The target is a DUF6881 domain-containing protein from Actinomycetes, possibly a single domain of it.

Target sequence: MEYIRVDWIHELEDEPVTYLSEIGEGRYEIRKVQIFRDGRTEWADAEHETATVGLSEIPFLSLEEIDSQSEFVSSLISAEDFEQAWIRARES

Starting nanobody, numbered sequentially along the chain: QVQLQESGGGLVQPGGSLRLSCIASGRFDSFIRVGWFRQVPGKERTFVSGIILFLGSNYYVNSVKGRFTISRDRAKNTVYLQMNSLKPEDTAVYYCAALPSLDDLDYWGQGTQVTVSS

Co-folded model of the target and the binder:
Amino acid sequence: MEYIRVDWIHELEDEPVTYLSEIGEGRYEIRKVQIFRDGRTEWADAEHETATVGLSEIPFLSLEEIDSQSEFVSSLISAEDFEQAWIRARES
Amino acid sequence: QVQLQESGGGLVQPGGSLRLSCIASGRFDSFIRVGWFRQVPGKERTFVSGIILFLGSNYYVNSVKGRFTISRDRAKNTVYLQMNSLKPEDTAVYYCAALPSLDDLDYWGQGTQVTVSS
């Protein structure tokens, strides 16, 4: 399992600014938390997707590929940090 | 190289609907972002809607939220823009665009005219 944070730099008011992803086999995303500018969160997994949040439809990019784009900043996070964010998003 | 071809524009009455299509010669999966822009004569192209493919994120300019829906059909290598509740201010040439994951160049189609007229 690999856990990735992606910060998306943009000026849109009601779009996520941070994505936390749990990456499984084949680099497919298996859980996601997305965080909005006001701190609101949404989450997705294989059995829960909505009109506003869903899992990546392609293998997740490498950190180098993500960072090559000026609007994104990526980093690794711990499983513990992801799980804390996951639990918090689920309780909202 | 990737070539983009838009279709689906036309003349429609206010409140009407159109669906734009964008077909690419290369696979969309190789891009970070694909989407739609529009341009009124004498003004700059402006963003309408996009998909950040590896994030599974569809996003919209505020003026079209709730009326426009971006989607893709991976099997047909096609991106769509479903435009509902069209208004005269939506009149523009609509362009499909793609941003490769490792390339500074954006790829653009030739545009398709959408005219919303009473």

All structures and binding outcomes here are computed predictions, not measurements.

## Mutant 1: Phe54Leu/Asn58Ser

Problem: With the starting nanobody as parent, what does Phe54Leu/Asn58Ser in CDR2 do?

Solution: Predicted binding is about the same, so the parent stays. Like Phe54, Leu54 makes a backbone hydrogen bond to target Ser56 and packs against target Ile58, Phe60, Leu61 and Ile66, though it misses target Phe72. Binder position 58 only grazes target Glu15 either way. Leucine seems large and greasy enough to cover most of this hydrophobic patch.

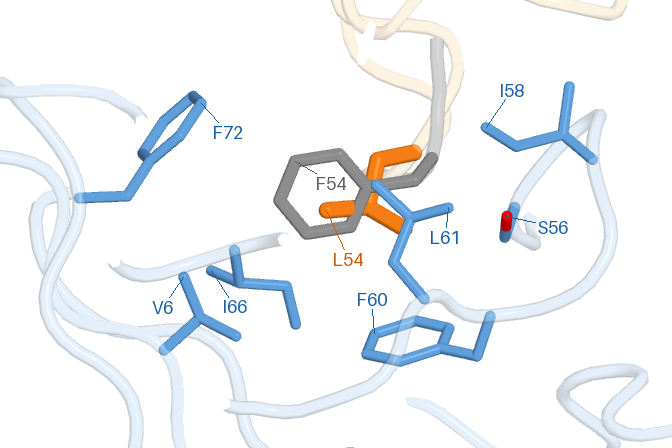
Phe54Leu beside target Ile58, Phe60, Leu61, Ile66 and Phe72, with the old side chain gray, the new one orange and target residues blue. These views use one predicted model apiece and draw its polar contacts as dashes; the description keeps to bonds found in a majority of the models.

## Mutant 2: Leu99Ile

Problem: Does Leu99Ile, which moves a side-chain branch in CDR3, matter?

Solution: The modelled interface is essentially unchanged, and the parent is kept. Leu99 just brushes target Gln69, and Ile99 makes no lasting contact. There is probably little to lose in this exchange at the rim.

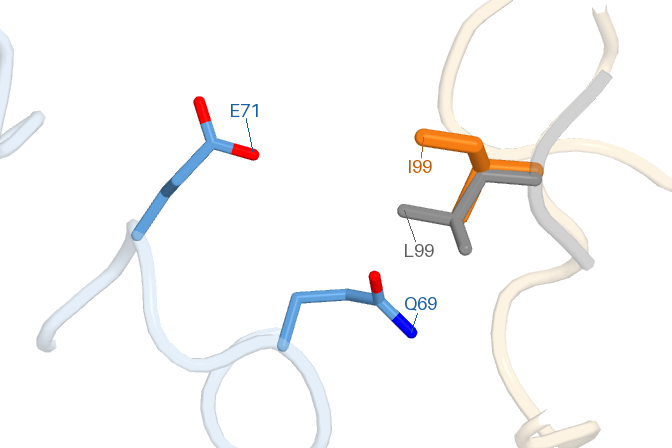
Leu99Ile near target Gln69 and Glu71.

## Mutant 3: Arg33Ala/Gly56Arg

Problem: What happens when Arg33Ala/Gly56Arg takes an arginine from CDR1 and adds one to CDR2?

Solution: Expected affinity holds level, so the parent remains. Ala33 gives up the salt bridge to target Glu71. Where Gly56 hardly touched the target, Arg56 forms salt bridges with target Glu49 and Glu57 and a hydrogen bond to the backbone of target Leu55. The gain may offset the loss, although the pair does not separate the two effects.

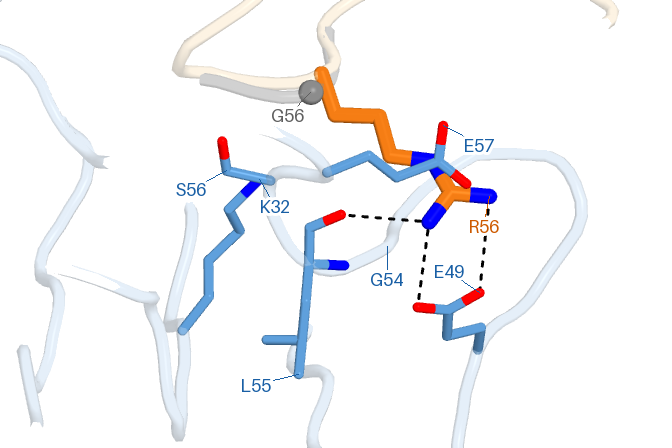
Gly56Arg among target Glu49, Gly54, Leu55 and Glu57.

## Mutant 4: Ile52Phe/Tyr59Phe

Problem: How does CDR2 take the two phenylalanines of Ile52Phe/Tyr59Phe?

Solution: This mutant is expected to be a weaker binder and is dropped. Phe52 packs on target Trp8 and Phe72, as isoleucine did. Phe59 keeps target Trp8 and Glu15 but loses Leu12, and binder Ser57 loses its hydrogen bond and packing with target Tyr19. Extra bulk at 52 or the missing hydroxyl at 59 could be unsettling the loop.

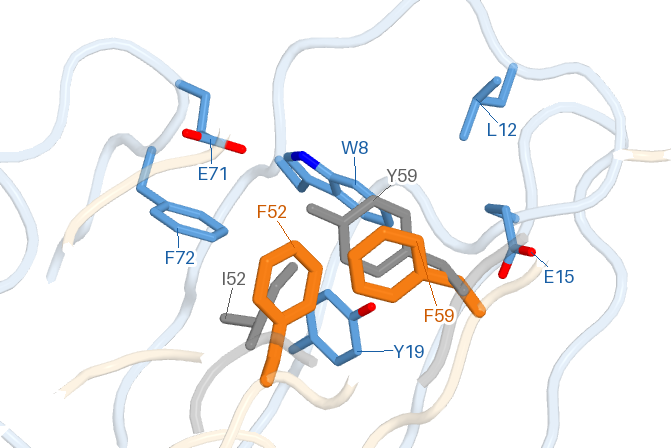
Ile52Phe and Tyr59Phe with target Trp8, Leu12, Glu15, Tyr19 and Phe72.

## Mutant 5: Leu55Ser

Problem: What follows from Leu55Ser, which puts a small polar residue in CDR2?

Solution: The modelled interface deteriorates sharply, and the parent stands. Leu55 nestles among target Val6, Tyr19, Phe60 and Phe72 while its backbone hydrogen-bonds to target Lys32. With serine, the nanobody cannot be placed reliably on the target. The likely reading is that leucine is a hydrophobic anchor that a short, polar side chain cannot replace.

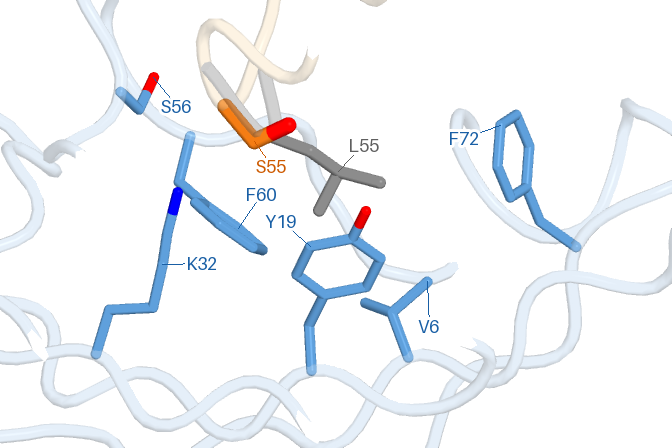
Leu55Ser laid onto the parent's pose, beside target Val6, Tyr19, Lys32, Phe60 and Phe72.

## Mutant 6: Tyr59His/Leu99Tyr

Problem: What is the effect of Tyr59His/Leu99Tyr, spanning CDR2 and CDR3?

Solution: The pair is predicted to impair binding and is set aside. His59 still packs on target Trp8 and Glu15 and adds a hydrogen bond to Glu15, but it lacks tyrosine's contact with target Leu12. Tyr99 finds no stable partner. The smaller, more polar ring at 59 may cover this surface less well, though either mutation could be responsible.

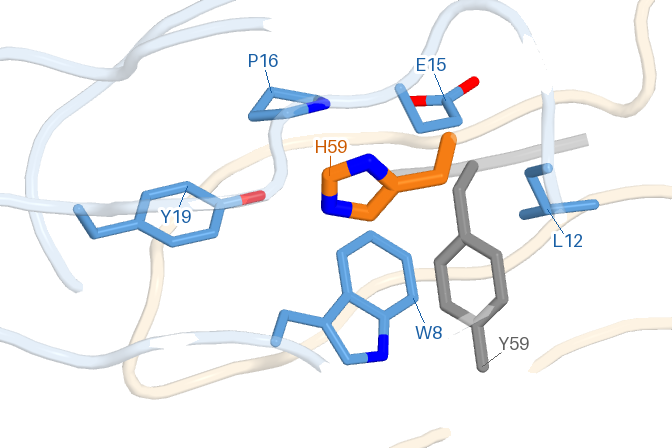
Tyr59His beside target Trp8, Leu12 and Glu15.

## Mutant 7: Arg33Ile

Problem: How does the single CDR1 mutation Arg33Ile fare?

Solution: It is expected to reduce affinity, so Arg33 stays. The salt bridge with target Glu71 shrinks to a glancing contact, and binder Leu55 slips off target Val6. Isoleucine cannot pair with a carboxylate, and unlike mutant 3, this one has no new arginine elsewhere that might compensate.

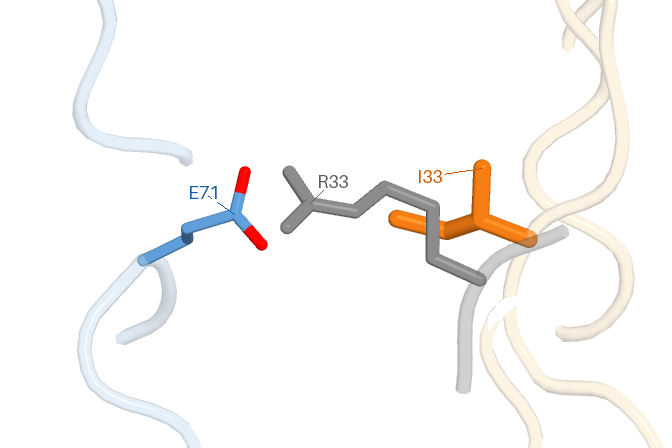
Arg33Ile next to target Glu71.

## Mutant 8: Leu55Val

Problem: What does Leu55Val, one carbon shorter and still hydrophobic, do in CDR2?

Solution: A weaker binder is expected, and the parent is retained. Val55 keeps the backbone hydrogen bond to target Lys32 and the packing on target Tyr19, but no longer reaches target Val6, Phe60 or Phe72. The loss is milder than with serine, which suggests that both hydrophobicity and length count here.

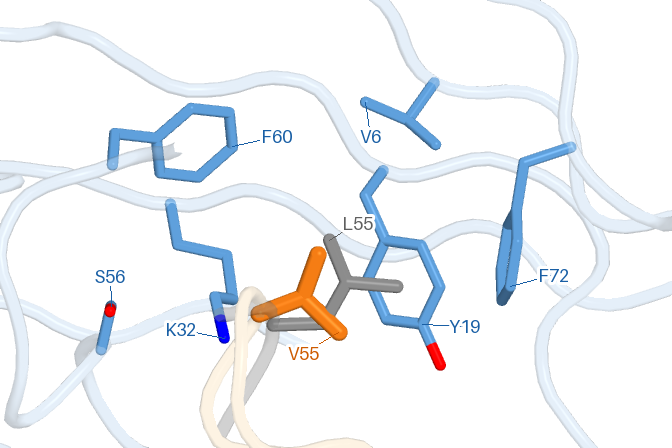
Leu55Val with target Val6, Tyr19, Lys32, Phe60 and Phe72.

## Mutant 9: Ile32Leu/Phe54Gly

Problem: What comes of combining mutations in CDR1 and CDR2 as Ile32Leu/Phe54Gly?

Solution: The modelled interface deteriorates severely, and the mutant is discarded. In the parent, Ile32 rests on target Gln69 and Phe54 covers the hydrophobic patch around target Phe60 and Leu61. The mutant has no trustworthy bound arrangement. Glycine, which removes the ring and loosens the backbone, is the more plausible cause, but Ile32Leu is not tested alone.

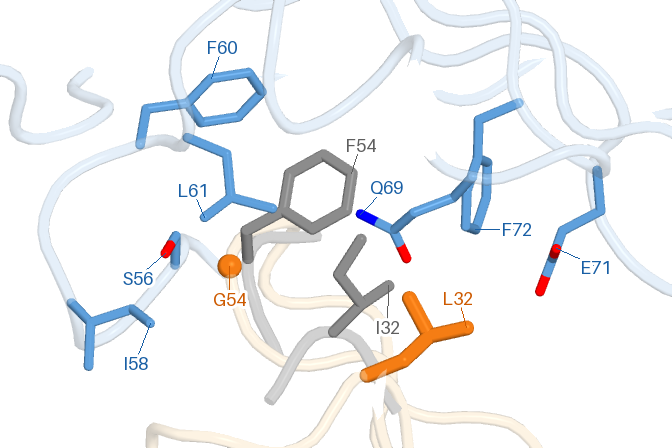
Ile32Leu and Phe54Gly with target Ile58, Phe60, Leu61, Gln69 and Phe72.

## Mutant 10: Ile32Phe/Leu99Lys

Problem: How does Ile32Phe/Leu99Lys, with a ring in CDR1 and a charge in CDR3, compare?

Solution: The modelled interface improves, and this mutant becomes the parent. Ile32 packed only on target Gln69; Phe32 also reaches target Leu61 and Phe72, while binder Phe54 lets go of Phe72. Lys99 skims target Gln69, much as leucine did. The ring may extend the hydrophobic core, and lysine may suit the acidic surroundings, but neither can be credited separately.

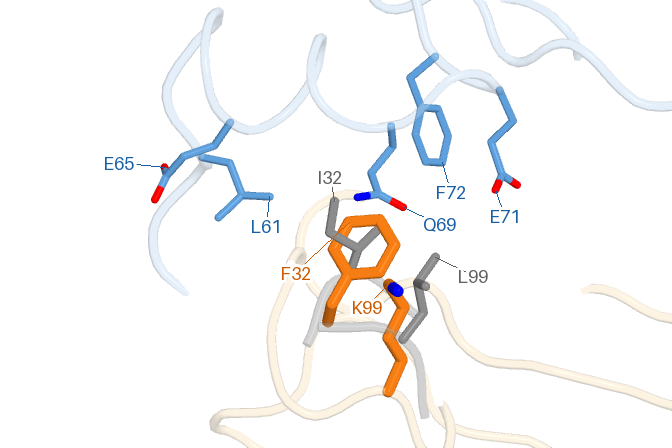
Ile32Phe and Leu99Lys with target Leu61, Glu65, Gln69, Glu71 and Phe72.

## Mutant 11: Ser57Ile

Problem: In the new parent, what does Ser57Ile do to CDR2?

Solution: Predicted binding hardly moves, so Ser57 is kept. Serine both packs on and hydrogen-bonds to target Tyr19. Isoleucine forfeits the hydrogen bond but packs on target Tyr19 and Trp8, apparently an even trade of polar for nonpolar contact.

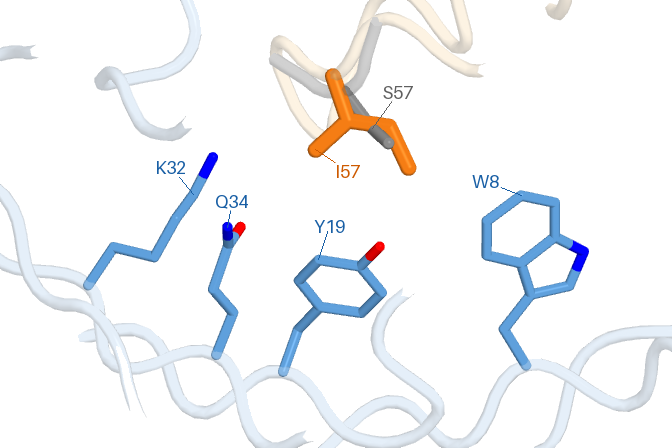
Ser57Ile beside target Trp8 and Tyr19.

## Mutant 12: Phe32Ser/Tyr59Met

Problem: What happens when Phe32Ser/Tyr59Met replaces rings in CDR1 and CDR2?

Solution: Affinity is expected to fall, and the parent carries on. Ser32 hydrogen-bonds to target Gln69 but abandons the packing on target Leu61, Gln69 and Phe72. Met59 touches target Trp8 and Glu15, as tyrosine does in this parent. The contacts point toward lost packing at 32, without ruling out a cost at 59.

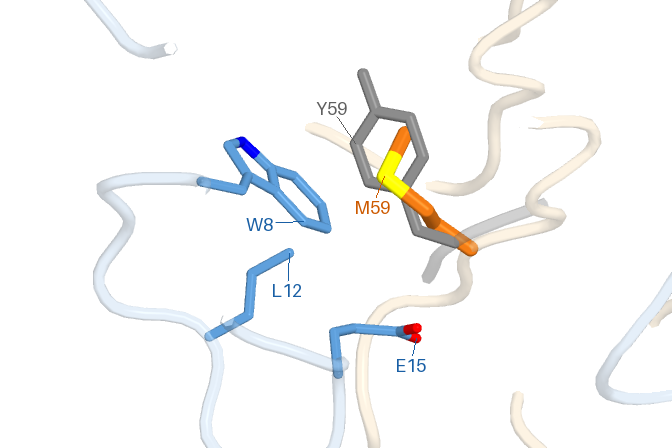
Tyr59Met beside target Trp8, Leu12 and Glu15.

## Mutant 13: Arg33Met

Problem: What does Arg33Met, a long but uncharged replacement in CDR1, do?

Solution: It is predicted to impair binding greatly and is not adopted. Met33 makes no steady contact, so the salt bridge to target Glu71 is gone. CDR2 also suffers, as binder Leu55 leaves target Phe60 and binder Ser57 leaves target Tyr19. Taken with Arg33Ile, this suggests that arginine's charge matters more than its length.

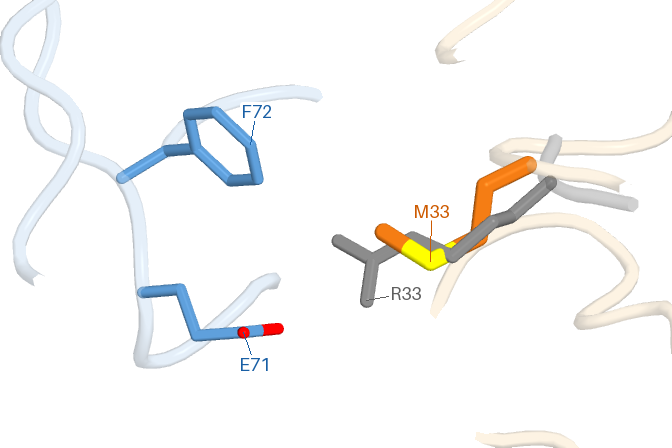
Arg33Met near target Glu71 and Phe72.

## Mutant 14: Leu102Arg

Problem: What is the effect of Leu102Arg in CDR3?

Solution: The mutation is expected to enhance affinity, and it joins Phe32 and Lys99 in a new parent. Leu102 packs against target Glu65, whereas Arg102 has no persistent contact, so the contacts do not explain the gain. One possibility is that a positive charge suits this acidic neighbourhood better than leucine does, even without a fixed partner.

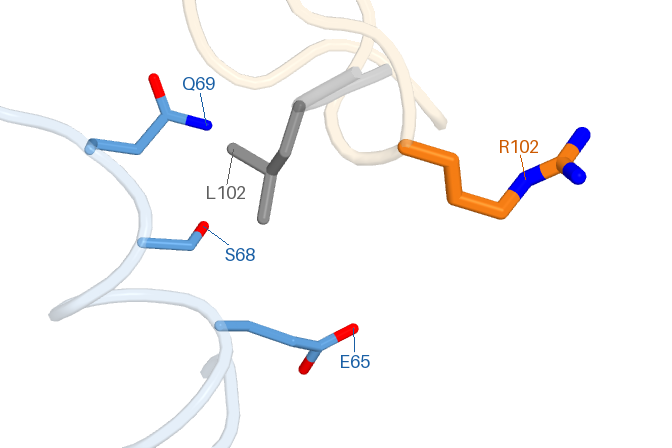
Leu102Arg near target Glu65, Ser68 and Gln69.

## Mutant 15: Gly56His/Asp104Asn

Problem: How does this parent respond to Gly56His/Asp104Asn, in CDR2 and CDR3?

Solution: The modelled interface deteriorates, so neither mutation is kept. His56 packs on target Gly54, Leu55 and Glu57 and hydrogen-bonds to the backbone of target Leu55. Meanwhile, binder Phe54 loses target Val6 and binder Ser57 loses its packing on target Tyr19. Binder position 104 has no steady contact before or after. Histidine may disturb the loop without supplying the salt bridges that Arg56 offered.

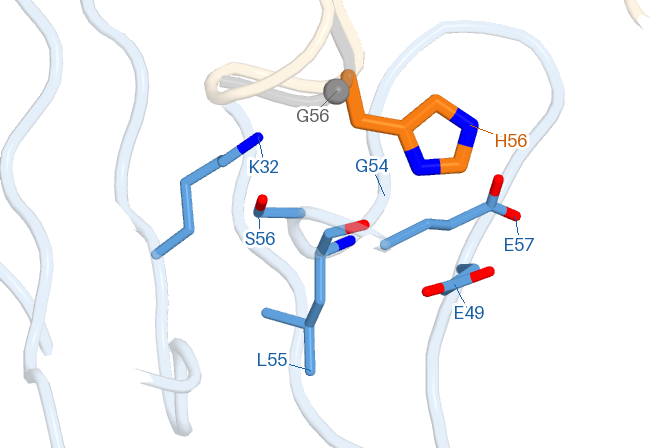
Gly56His among target Glu49, Gly54, Leu55 and Glu57.

## Mutant 16: Leu55Phe/Gly56Ser

Problem: What results from enlarging two CDR2 neighbours with Leu55Phe/Gly56Ser?

Solution: The mutant is expected to be a much weaker binder, leaving the parent in place. Phe55 keeps leucine's contacts and adds target Phe72, Ser56 of the binder hydrogen-bonds to the backbone of target Leu55, and binder Phe54 loses target Val6. These contacts do not account for so large a drop. Crowding by the ring or strain from replacing glycine is possible.

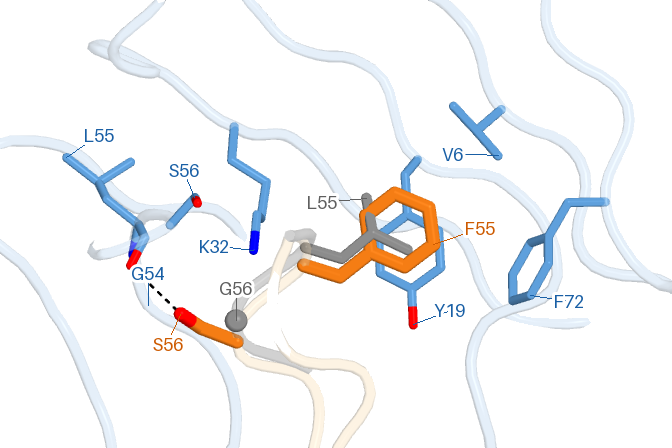
Leu55Phe and Gly56Ser with target Val6, Tyr19, Lys32, Leu55 and Phe72.

## Mutant 17: Asn58Arg

Problem: What does the CDR2 mutation Asn58Arg do?

Solution: It is predicted to impair binding severely, and Asn58 stays. Asparagine only grazes target Glu15. Arginine also brushes the target stretch from Glu49 to Gly54 but forms no salt bridge, and binder Phe54 loses target Val6. Since serine was tolerated here in mutant 1, arginine may simply be too bulky.

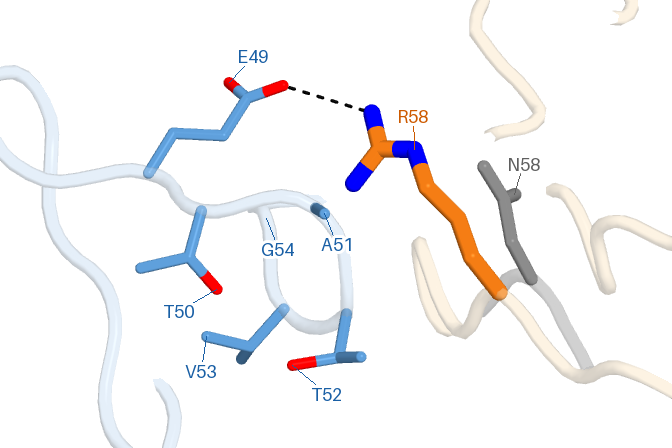
Asn58Arg alongside target Glu49 through Gly54.

## Mutant 18: Phe54Val

Problem: How does Phe54Val in CDR2 compare with the parent?

Solution: Expected affinity drops, so Phe54 is retained. Val54 keeps the backbone hydrogen bond to target Ser56 and packs on target Ile58, Phe60 and Leu61, but misses target Val6 and Ile66. A new salt bridge between binder Arg102 and target Glu65 does not make up the difference. Leucine still reached Ile66, so valine is probably too short.

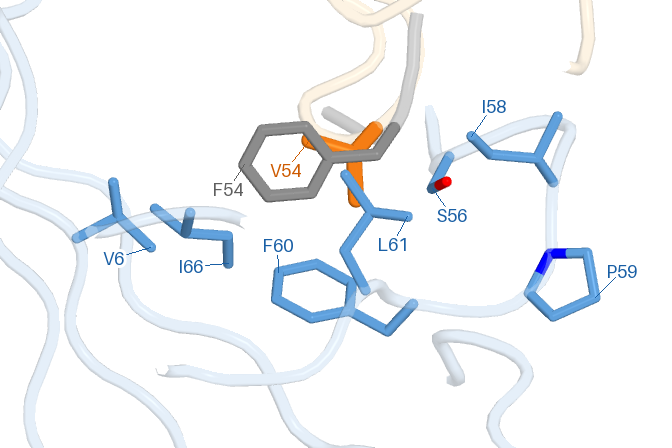
Phe54Val with target Val6, Ile58, Phe60, Leu61 and Ile66.

## Mutant 19: Asp104Asn

Problem: What does Asp104Asn in CDR3 do by itself?

Solution: Predicted binding is about unchanged, and the parent stays. Neither residue makes steady contact with the target. This points to Gly56His as the likely source of the loss in mutant 15.

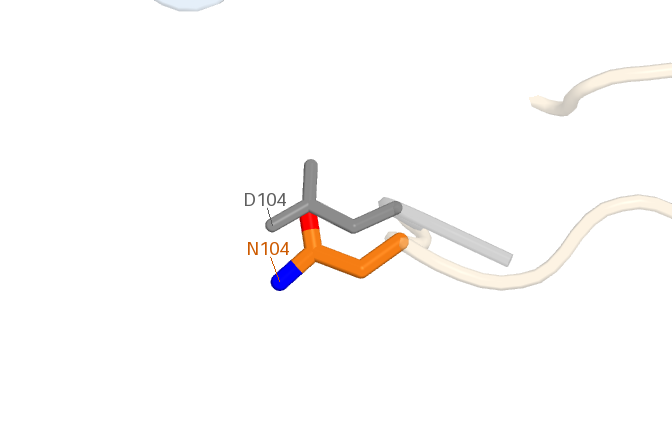
Asp104Asn, with no target residue close enough to be drawn.

## The resulting design

The best design overall is Ile32Phe/Leu99Lys/Leu102Arg. It has a confidently modelled interface and is expected to be a much stronger binder than the starting nanobody.

Final sequence: QVQLQESGGGLVQPGGSLRLSCIASGRFDSFFRVGWFRQVPGKERTFVSGIILFLGSNYYVNSVKGRFTISRDRAKNTVYLQMNSLKPEDTAVYYCAAKPSRDDLDYWGQGTQVTVSS

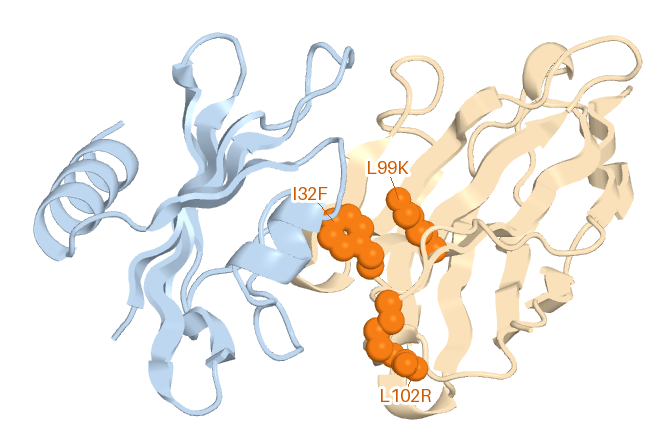
The final complex, with the target pale blue, the binder pale orange and the side chains that differ from the start as orange spheres.

## What the predictions favor

The predictions favor a hydrophobic core against target Val6, Tyr19, Phe60, Leu61, Ile66 and Phe72. On the binder, that means leucine at 55, phenylalanine or perhaps leucine at 54, and probably phenylalanine at 32. Binder Ile52 and Tyr59 cover target Trp8 and are best retained, although their replacements come only in pairs. Position 57 accepts serine or isoleucine.

Around this core, they favor positive charge facing the target's acidic residues. Binder Arg33 pairs with target Glu71, while framework Lys65 and Arg72 pair with target Glu15 and Glu57 and are never varied. In CDR3, arginine is preferred to leucine at 102, and Lys99, which packs on target Gln69 in the final model, accompanies a predicted gain.

They disfavor short side chains at binder positions 54 and 55, an uncharged residue at 33 without compensation, histidine at 56, the Phe55/Ser56 pair and arginine at 58. Added contacts or added charge alone do not ensure better predicted binding, particularly in CDR2, where the fit appears to be close already.